Interviewer: The target is a START-like domain-containing protein from Bacteroidales: MERKQFQKEYPLKNVSRTALWRLISMPGGLTEWFCDKVTVDHDFYTFTWNGNQQTAKLITKHQDERIKFQWEEDEGTKHFFEMSIAKLELTGMVELIVKDVADTDDVDDSIVLWDSLIERLKRKLGLN

The starting design is a 74-residue minibinder: QKESEEEFMKRLERVAENAVINSKVPLFFRYVFAYFAENPDDISEEVKERVKKLAERVLKRLKEEKEKKEEEEQ

Here is the predicted structure of the unmutated complex.
């Protein structure tokens, strides 16, 4: 099955770059919205959802800017998922940018998943 | 815009089938996590029970597939 990259941008009102960075980069922050549990061993992050685990390798971490992971099953490929923070110059809003990959037939469902997770993130930030 | 419970269950059943066929069981559980976390007060008991039964079927099929692969590798 062909894998396709996709990107979603989520403008966030009244959010500091630093507050968002904690939520997307730190185990304690990620467990507030992204998953049930995160354990870290060197560069390997193990995420738990409903008792089921998936491990990713940290590829890139630039403070307050972006964090990129590669799932273990994608090792040796160019497939990653990445969360990055941008500031929209016209409005001054902070924007979360998600880049991910999915099989072509799964892209729409993967976008729905990210939209749902970001709604949870917004609630943790007091947005909506 | 939120999915209806019926729309969610249709999507979840599709994701569950792909989880077993294409080795995407963690993705299935991510969908379950996101839905329950997004709708903490609004999920009917009927949907909770259907999701639980679907998760049990996914895990059972995963165990059966692992056992078949181990037998083929011997």
């Amino acid at each position: 099955m062909e894998r396709k990259q996709f990107q979603k941008e989520y403008p966030l009102k009244n959010v500091s770059r630093t507050a968002l960075w904690r939520l997307i980069s730190m185990p304690g922050g990620l467990t507030e919205w992204f998953c049930d549990k995160v354990t870290v061993d060197h560069d390997f992050y193990t995420f738990t959802w409903n008792g089921n685990q998936q491990t990713a390798k940290l590829i890139t971490k630039h403070q307050d800017e972006r964090i990129k992971f590669q799932w273990e099953e994608d090792e040796g490929t160019k497939h990653f998922f990445e969360m990055s923070i941008a500031k929209l110059e016209l409005t001054g809003m902070v924007e979360l940018i998600v880049k991910d990959v999915a099989d072509t037939d799964d892209v729409d469902d993967s976008i729905v998943l990210w939209d749902s997770l970001i709604e949870r993130l917004k609630r943790k930030l007091g947005l909506n | 815009q939120k999915e209806s419970e019926e729309e969610f269950m249709k999507r979840l059943e599709r994701v569950a089938e792909n989880a077993v066929i294409n080795s995407k069981v963690p993705l299935f559980f991510r969908y379950v996590f996101a839905y329950f976390a997004e709708n903490p007060d609004d999920i009917s008991e009927e949907v909770k029970e259907r999701v639980k039964k679907l998760a049990e079927r996914v895990l059972k099929r995963l165990k059966e597939e692992k056992e078949k692969k181990e037998e083929e590798e011997q």

Where do they meet?

Designer: The binder's second helix lies against a hydrophobic patch around target Trp49, Leu113 and Leu117. Nearby, the target offers an acidic stretch, Asp103 to Asp109, and a basic pair, Arg120 and Arg123. Every structure and outcome here is a computed prediction, not a lab result.

Interviewer: Call the best design so far the parent. Should the binder mutant with Glu3→Val, Lys24→Glu and Tyr31→Asn bind worse?

Designer: Glu3 grazes target Val112, Lys24 pairs with target Asp103 and Asp106, and Tyr31 contacts target Asp109, Ser110 and Leu113. Yes, it is predicted to bind worse. The binder sits differently, with Asn31 at target Trp49 and Gln54, and Glu24 unengaged, plausibly repelled by the aspartates.

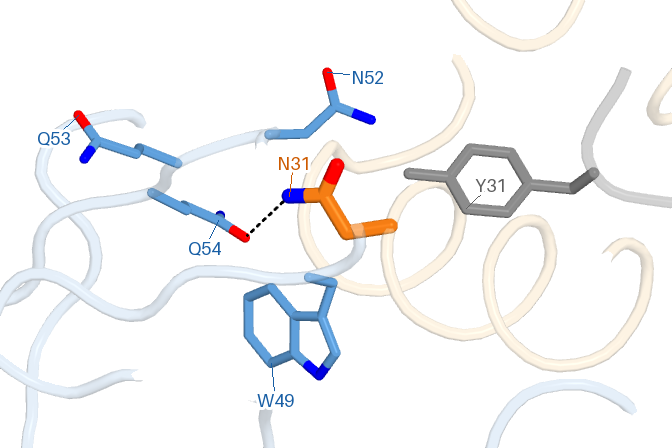
Tyr31→Asn (old side chain gray, new orange) near target Trp49 and Gln54 (blue), with the old binder laid onto the new pose. Dashes in these pictures mark polar contacts in a single prediction; the text follows the consensus of the predictions, so the two can differ.

Interviewer: Do Arg14→Leu, Val15→Gln and Pro40→Ala undermine the parent?

Designer: Arg14 forms a salt bridge with target Asp109, which Val15 brushes; Pro40 grazes target Arg123. Yes, predicted binding suffers badly, and no reliable pose emerges. Losing the bridge may contribute.

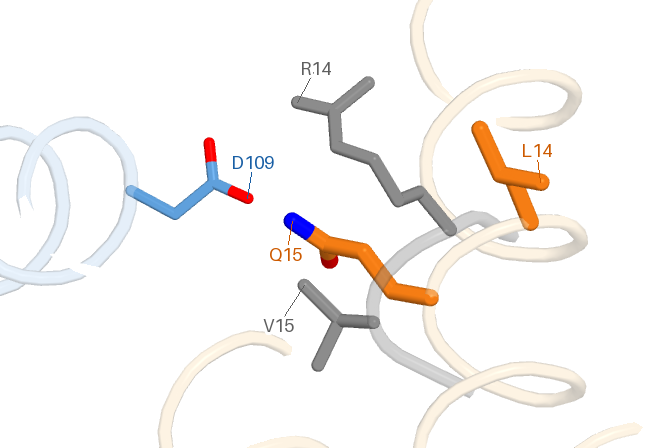
Arg14→Leu and Val15→Gln beside target Asp109.

Interviewer: Tighter or looser after Ala37→Ser, Glu38→Ala and Pro40→Lys?

Designer: Ala37 rests on target Arg120, Glu38 contacts target Ser116, Glu119 and Arg123, and Pro40 is peripheral. Looser, by prediction. Ser37 keeps its contact and Lys40 finds none, while Ala38 loses the hydrogen bond to Ser116, a likely cost.

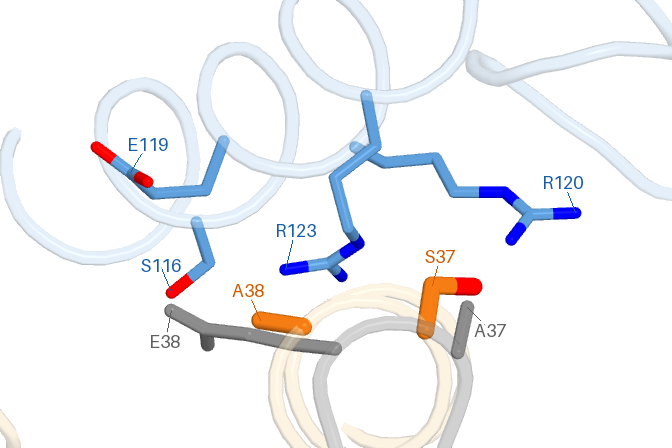
Glu38→Ala and Ala37→Ser near target Ser116, Arg120 and Arg123.

Interviewer: Should Glu3→Arg, Lys24→Arg and Val25→Leu weaken binding?

Designer: Lys24 bridges target Asp103 and Asp106; Glu3 and Val25 skim target Val112 and Asn52. Yes, the prediction is far worse, with no dependable placement. Arginine preserves lysine's charge, so the contacts offer no clear explanation.

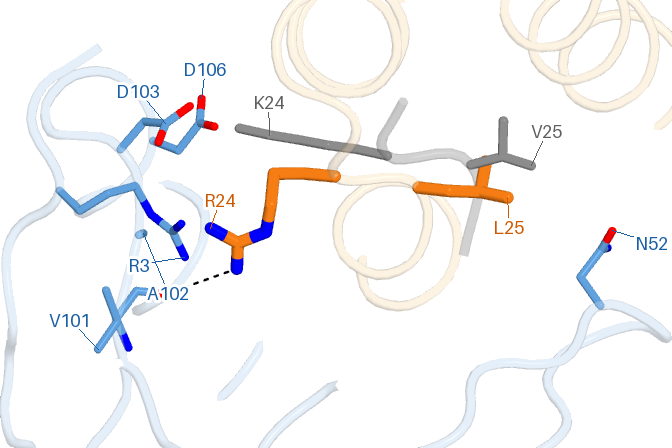
Lys24→Arg and Val25→Leu near target Asn52, Asp103 and Asp106.

Interviewer: Do Val15→Ala, Leu27→Val and Arg30→Thr undercut the parent?

Designer: Val15 and Leu27 brush target Asp109 and Leu113, and Arg30 lies against target Trp49 and Leu113. Yes, severely in the prediction, leaving the pose uncertain. Three shorter side chains may underfill the interface.

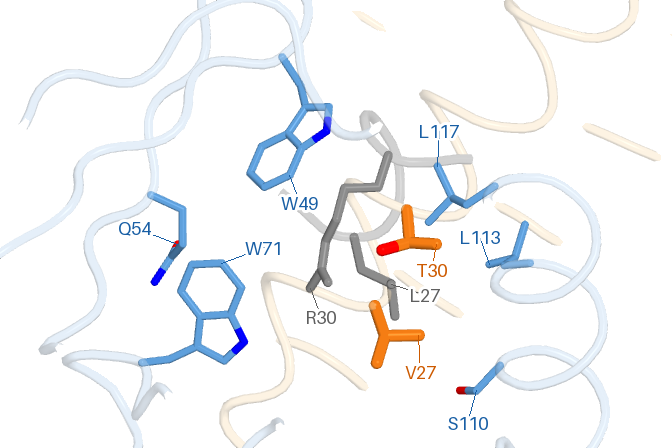
Arg30→Thr and Leu27→Val near target Trp49 and Leu113.

Interviewer: Tighter or looser with Val25→Ser and Tyr31→Gln?

Designer: Val25 skims target Asn52; Tyr31 covers target Leu113 and hydrogen-bonds to the target backbone at Asp109 and Ser110. Much looser, as modelled. Gln31 keeps only the Asp109 bond and the binder shifts, suggesting the ring helps seat it.

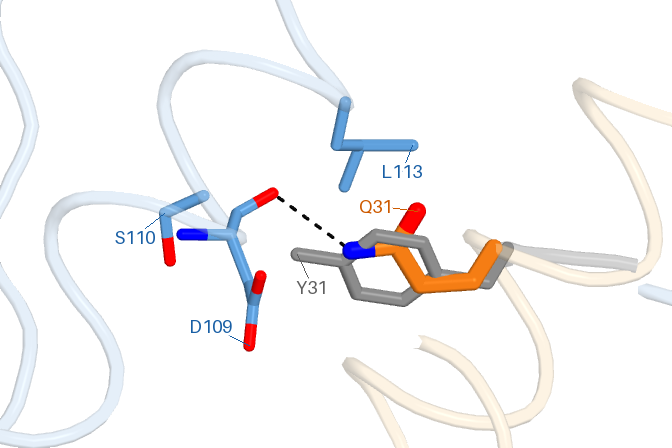
Tyr31→Gln beside target Asp109, Ser110 and Leu113.

Interviewer: Should we expect worse binding from Glu3→Tyr, Val32→Asn and Phe33→Tyr?

Designer: Glu3 is marginal, Val32 meets target Asn50, and Phe33 nestles among target Trp33 to Asp36, Trp49, Leu117 and Arg120. Yes, far worse is predicted, without a trustworthy pose. No single change can be blamed.

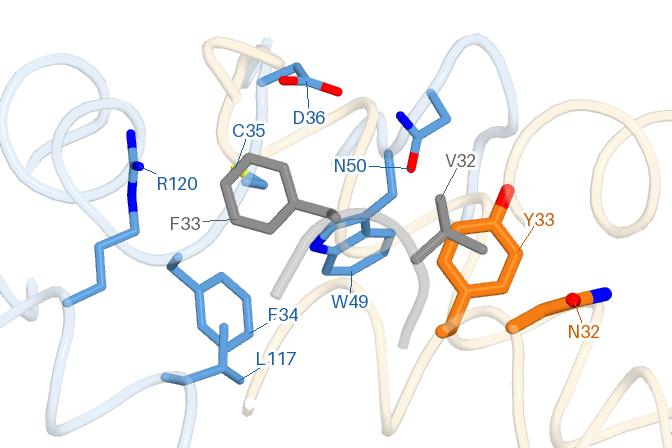
Phe33→Tyr and Val32→Asn near target Trp49 and Asn50, with the mutant laid onto the parent's pose.

Interviewer: Do Phe29→Tyr, Ala34→Leu and Glu38→Tyr undermine the interface?

Designer: Phe29 touches target Trp49, Asn50 and Asn52, Ala34 meets target Leu117, and Glu38 bonds to target Ser116. Yes, predicted binding falls sharply, with no settled pose. Their combined bulk may be too much.

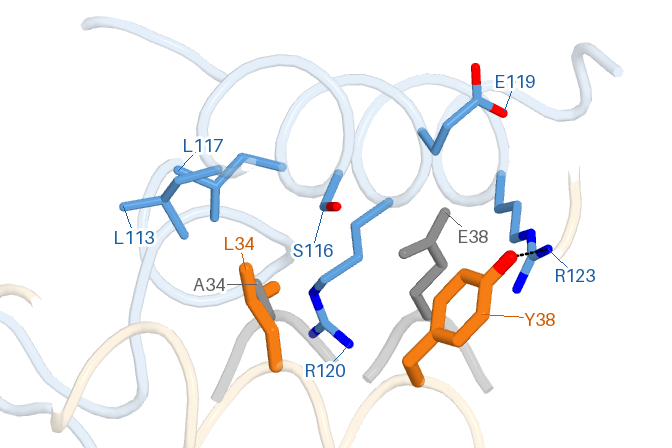
Glu38→Tyr and Ala34→Leu near target Ser116, Leu117 and Arg120.

Interviewer: Tighter or looser after Asn18→Arg, Asn22→Pro and Ser23→Asn?

Designer: Asn18 grazes target Asp106; the others have no lasting partner. Tighter, by prediction, so this becomes the parent. Arg18 bridges target Asp106 and Asp109 and bonds to the backbone of target Asp105. Asn23 meets target Glu73, while Pro22 stays free. Added positive charge facing the acidic stretch probably helps, though it is not isolated.

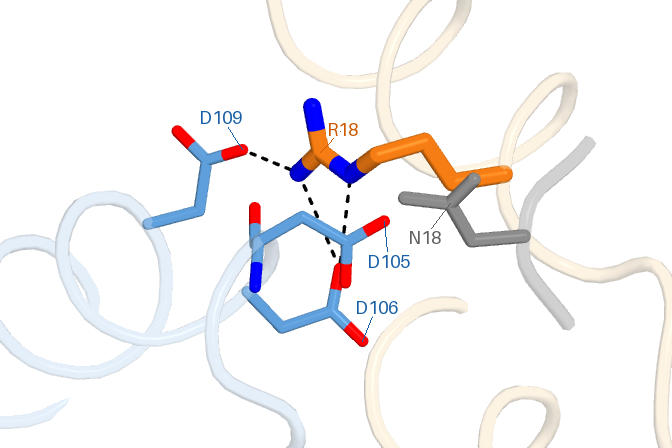
Asn18→Arg beside target Asp105, Asp106 and Asp109.

Interviewer: Should the mutant with Arg11→Leu, Arg18→Asp and Arg30→Leu bind worse than this parent?

Designer: Arg11 and Arg18 pair with the acidic stretch, and Arg30 now reaches target Asp100. Yes, it is predicted to be far worse and cannot be placed reliably. Removing those bridges and setting an acid among acids likely hurts.

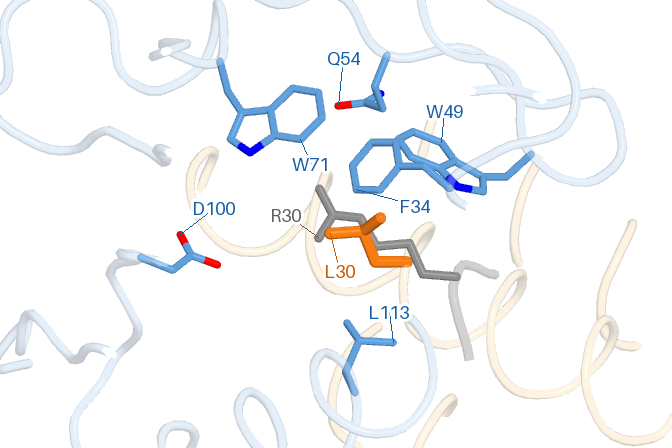
Arg30→Leu near target Trp49, Trp71 and Asp100.

Interviewer: Do Lys24→Tyr, Tyr31→Met and Glu38→Gln set the parent back?

Designer: Lys24 bridges target Asp103, Asp105 and Asp106, Tyr31 covers target Val112 and Leu113, and Glu38 pairs with target Arg123. Yes, greatly, as computed. Tyr24 hydrogen-bonds to Asp103 and Asp106, Gln38 to target Ser116, and Met31 hardly reaches Leu113. Neutral hydrogen bonds may be poor substitutes for the charge pairs.

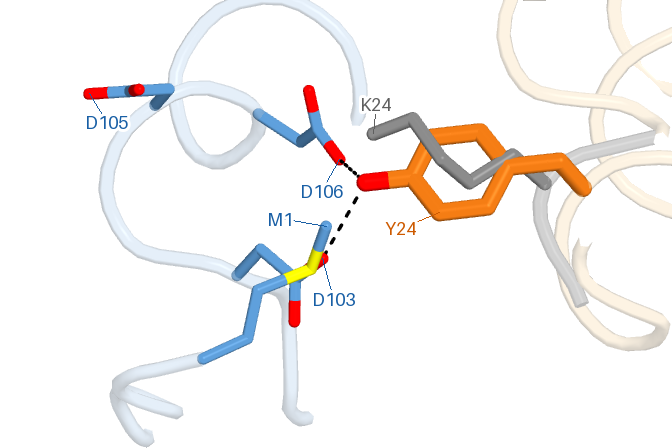
Lys24→Tyr beside target Asp103, Asp105 and Asp106.

Interviewer: Tighter or looser with Arg18→Asn, Arg30→Leu and Val32→Thr?

Designer: Arg18 grips the acidic stretch, Arg30 contacts target Trp49, Gln54, Trp71, Asp100 and Leu113, and Val32 brushes target Asn50. Much looser in the prediction, with no convincing pose. Again positions 18 and 30 change together, so their effects cannot be separated.

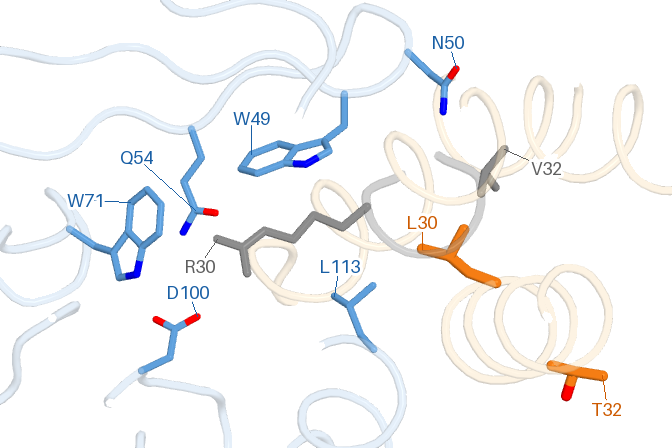
Arg30→Leu and Val32→Thr near target Trp49, Asn50 and Asp100, with the mutant laid onto the parent's pose.

Interviewer: Should Lys24→Tyr with Tyr31→Leu bind worse?

Designer: Lys24 holds the target aspartates, and Tyr31 lies on target Val112 and Leu113. Yes, much worse is expected. Leu31 still meets Leu113, but Tyr24 has no steady partner. The lost charge, the lost ring at 31, or both could be responsible.

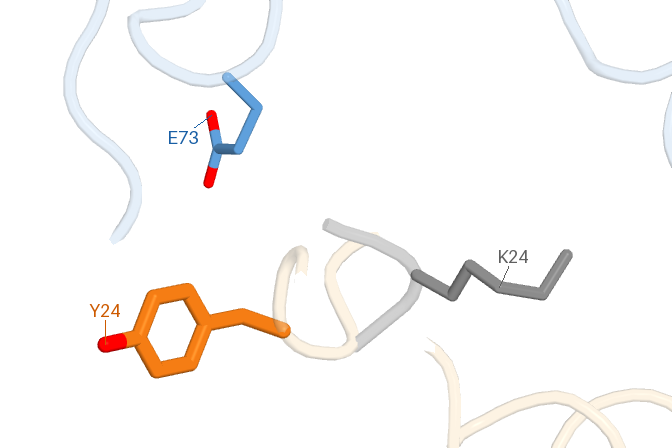
Lys24→Tyr with target Glu73, the old binder laid onto the new pose.

Interviewer: Do Pro26→Ser, Phe33→Tyr and Ala34→Leu undermine the parent?

Designer: Pro26 rests on target Gln54, Phe33 fills the pocket by target Trp49, and Ala34 skims target Leu113, Ser116 and Leu117. No, they improve predicted binding and are carried forward. Ser26 hydrogen-bonds to Gln54, Tyr33 bonds to target Arg120 and the backbone of target Trp33, and Leu34 leans on Leu113, Ser116 and Arg120. New bonds and fuller packing plausibly help. Tyr33 and Leu34 each appear in an earlier, much poorer mutant, so context seems to matter.

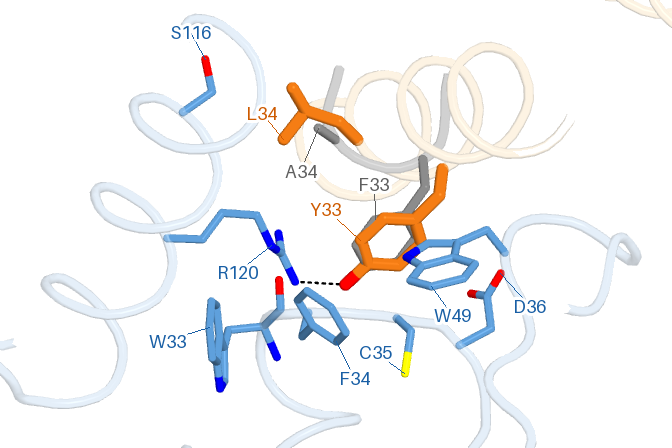
Phe33→Tyr and Ala34→Leu near target Trp33, Trp49, Ser116 and Arg120.

Interviewer: Tighter or looser after Asn23→His and Glu38→Ser?

Designer: Asn23 contacts target Arg3, Gln54 and Glu73; Glu38 bridges target Arg120 and Arg123. Neither, really, by prediction, so the parent stays. His23 hydrogen-bonds to target Arg3 and Asp103, perhaps offsetting the bridges Ser38 lacks.

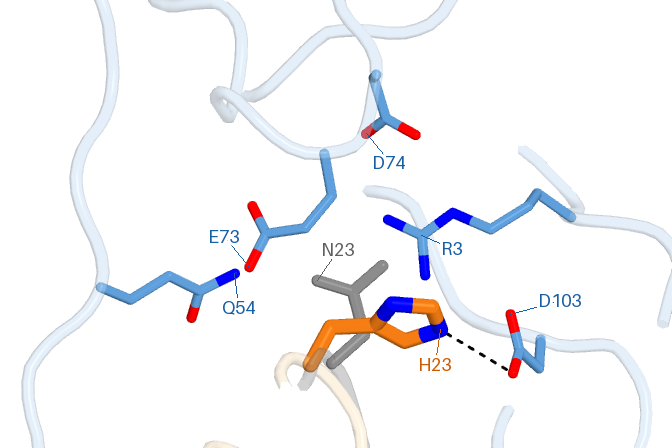
Asn23→His near target Arg3, Glu73 and Asp103.

Interviewer: Should Arg14→Tyr, Leu27→Glu and Glu38→Met weaken binding?

Designer: Arg14 pairs with target Asp109, Leu27 rests on target Asp106, and Glu38 holds the basic pair. Yes, predicted binding is far weaker. Tyr14 and Glu27 make only glancing contacts, Met38 lies against target Arg123, and binder Arg18 loses its Asp109 bridge. A more negative face probably suits the acidic stretch poorly.

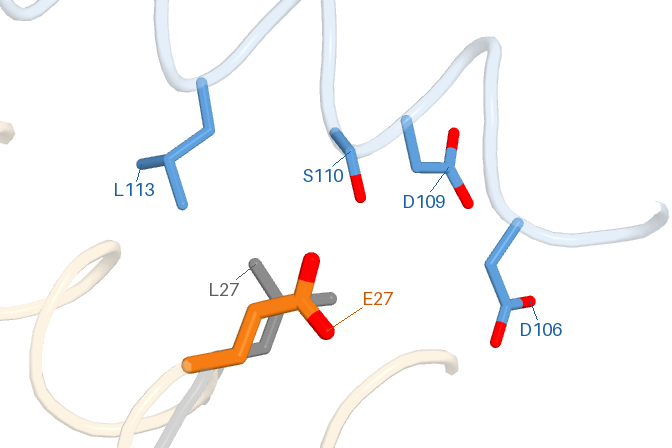
Leu27→Glu near target Asp106, Ser110 and Leu113.

Interviewer: Do Arg30→Gln and Tyr31→Phe undermine what the parent does well?

Designer: Arg30 touches target Trp49, Trp71 and Leu113 and bonds to target Gln54 and Asp100. Tyr31 lies on target Asp109 and Leu113, bonding to their backbone. No, the prediction improves, and both are kept. Gln30 still meets Trp49 and Leu113, and Phe31 keeps the ring contacts, so the lost bonds seem dispensable. Binder Asn23 gains a bond to target Asp74, but the contacts do not fully explain the improvement.

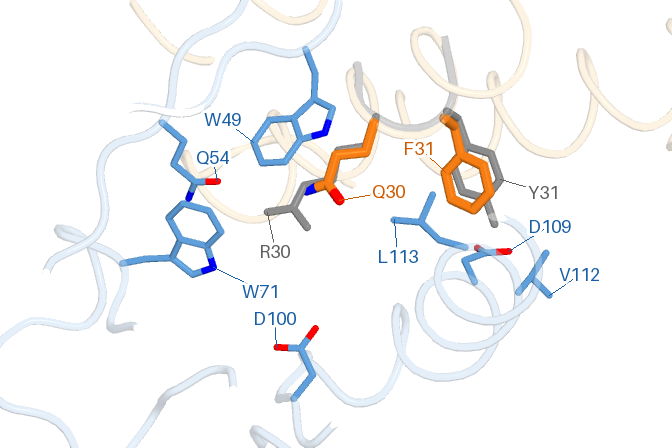
Arg30→Gln and Tyr31→Phe near target Trp49, Asp109 and Leu113.

Interviewer: Which design is best overall?

Designer: That one, with a confidently modelled interface and far better predicted binding than the start: QKESEEEFMKRLERVAERAVIPNKVSLFFQFVYLYFAENPDDISEEVKERVKKLAERVLKRLKEEKEKKEEEEQ

It carries Asn18→Arg, Asn22→Pro, Ser23→Asn, Pro26→Ser, Arg30→Gln, Tyr31→Phe, Phe33→Tyr and Ala34→Leu.

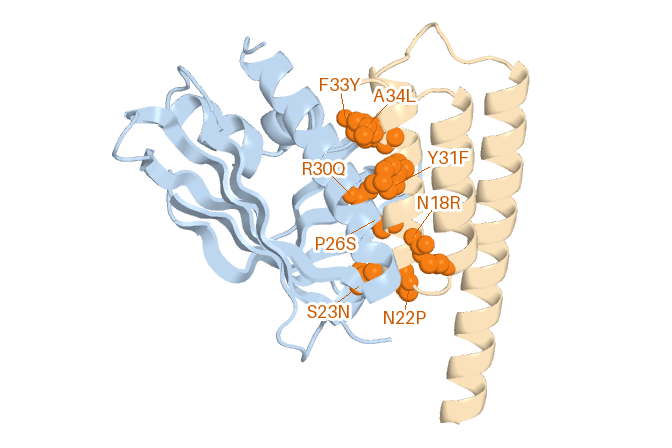
The final complex, target pale blue and binder pale orange, with side chains that differ from the start as orange spheres.

Interviewer: What does this target want from a binder?

Designer: The changes come in groups, so individual roles are inferred. The predictions favor arginines at binder positions 11, 14 and 18, and lysine at 24, facing the target's aspartates. They favor aromatic rings at 29, 31 and 33 around target Trp49 and Leu113, with Tyr33 adding hydrogen bonds and Gln30 and Leu34 packing alongside. Polar Asn23 and Ser26 suit the target's Gln54 and Glu73 region. Glu38 complements the basic pair, though serine is tolerated there alongside His23.

They disfavor mutants that put acids at 18, 24 or 27, strip positive charge facing the acidic stretch, or remove the ring at 31.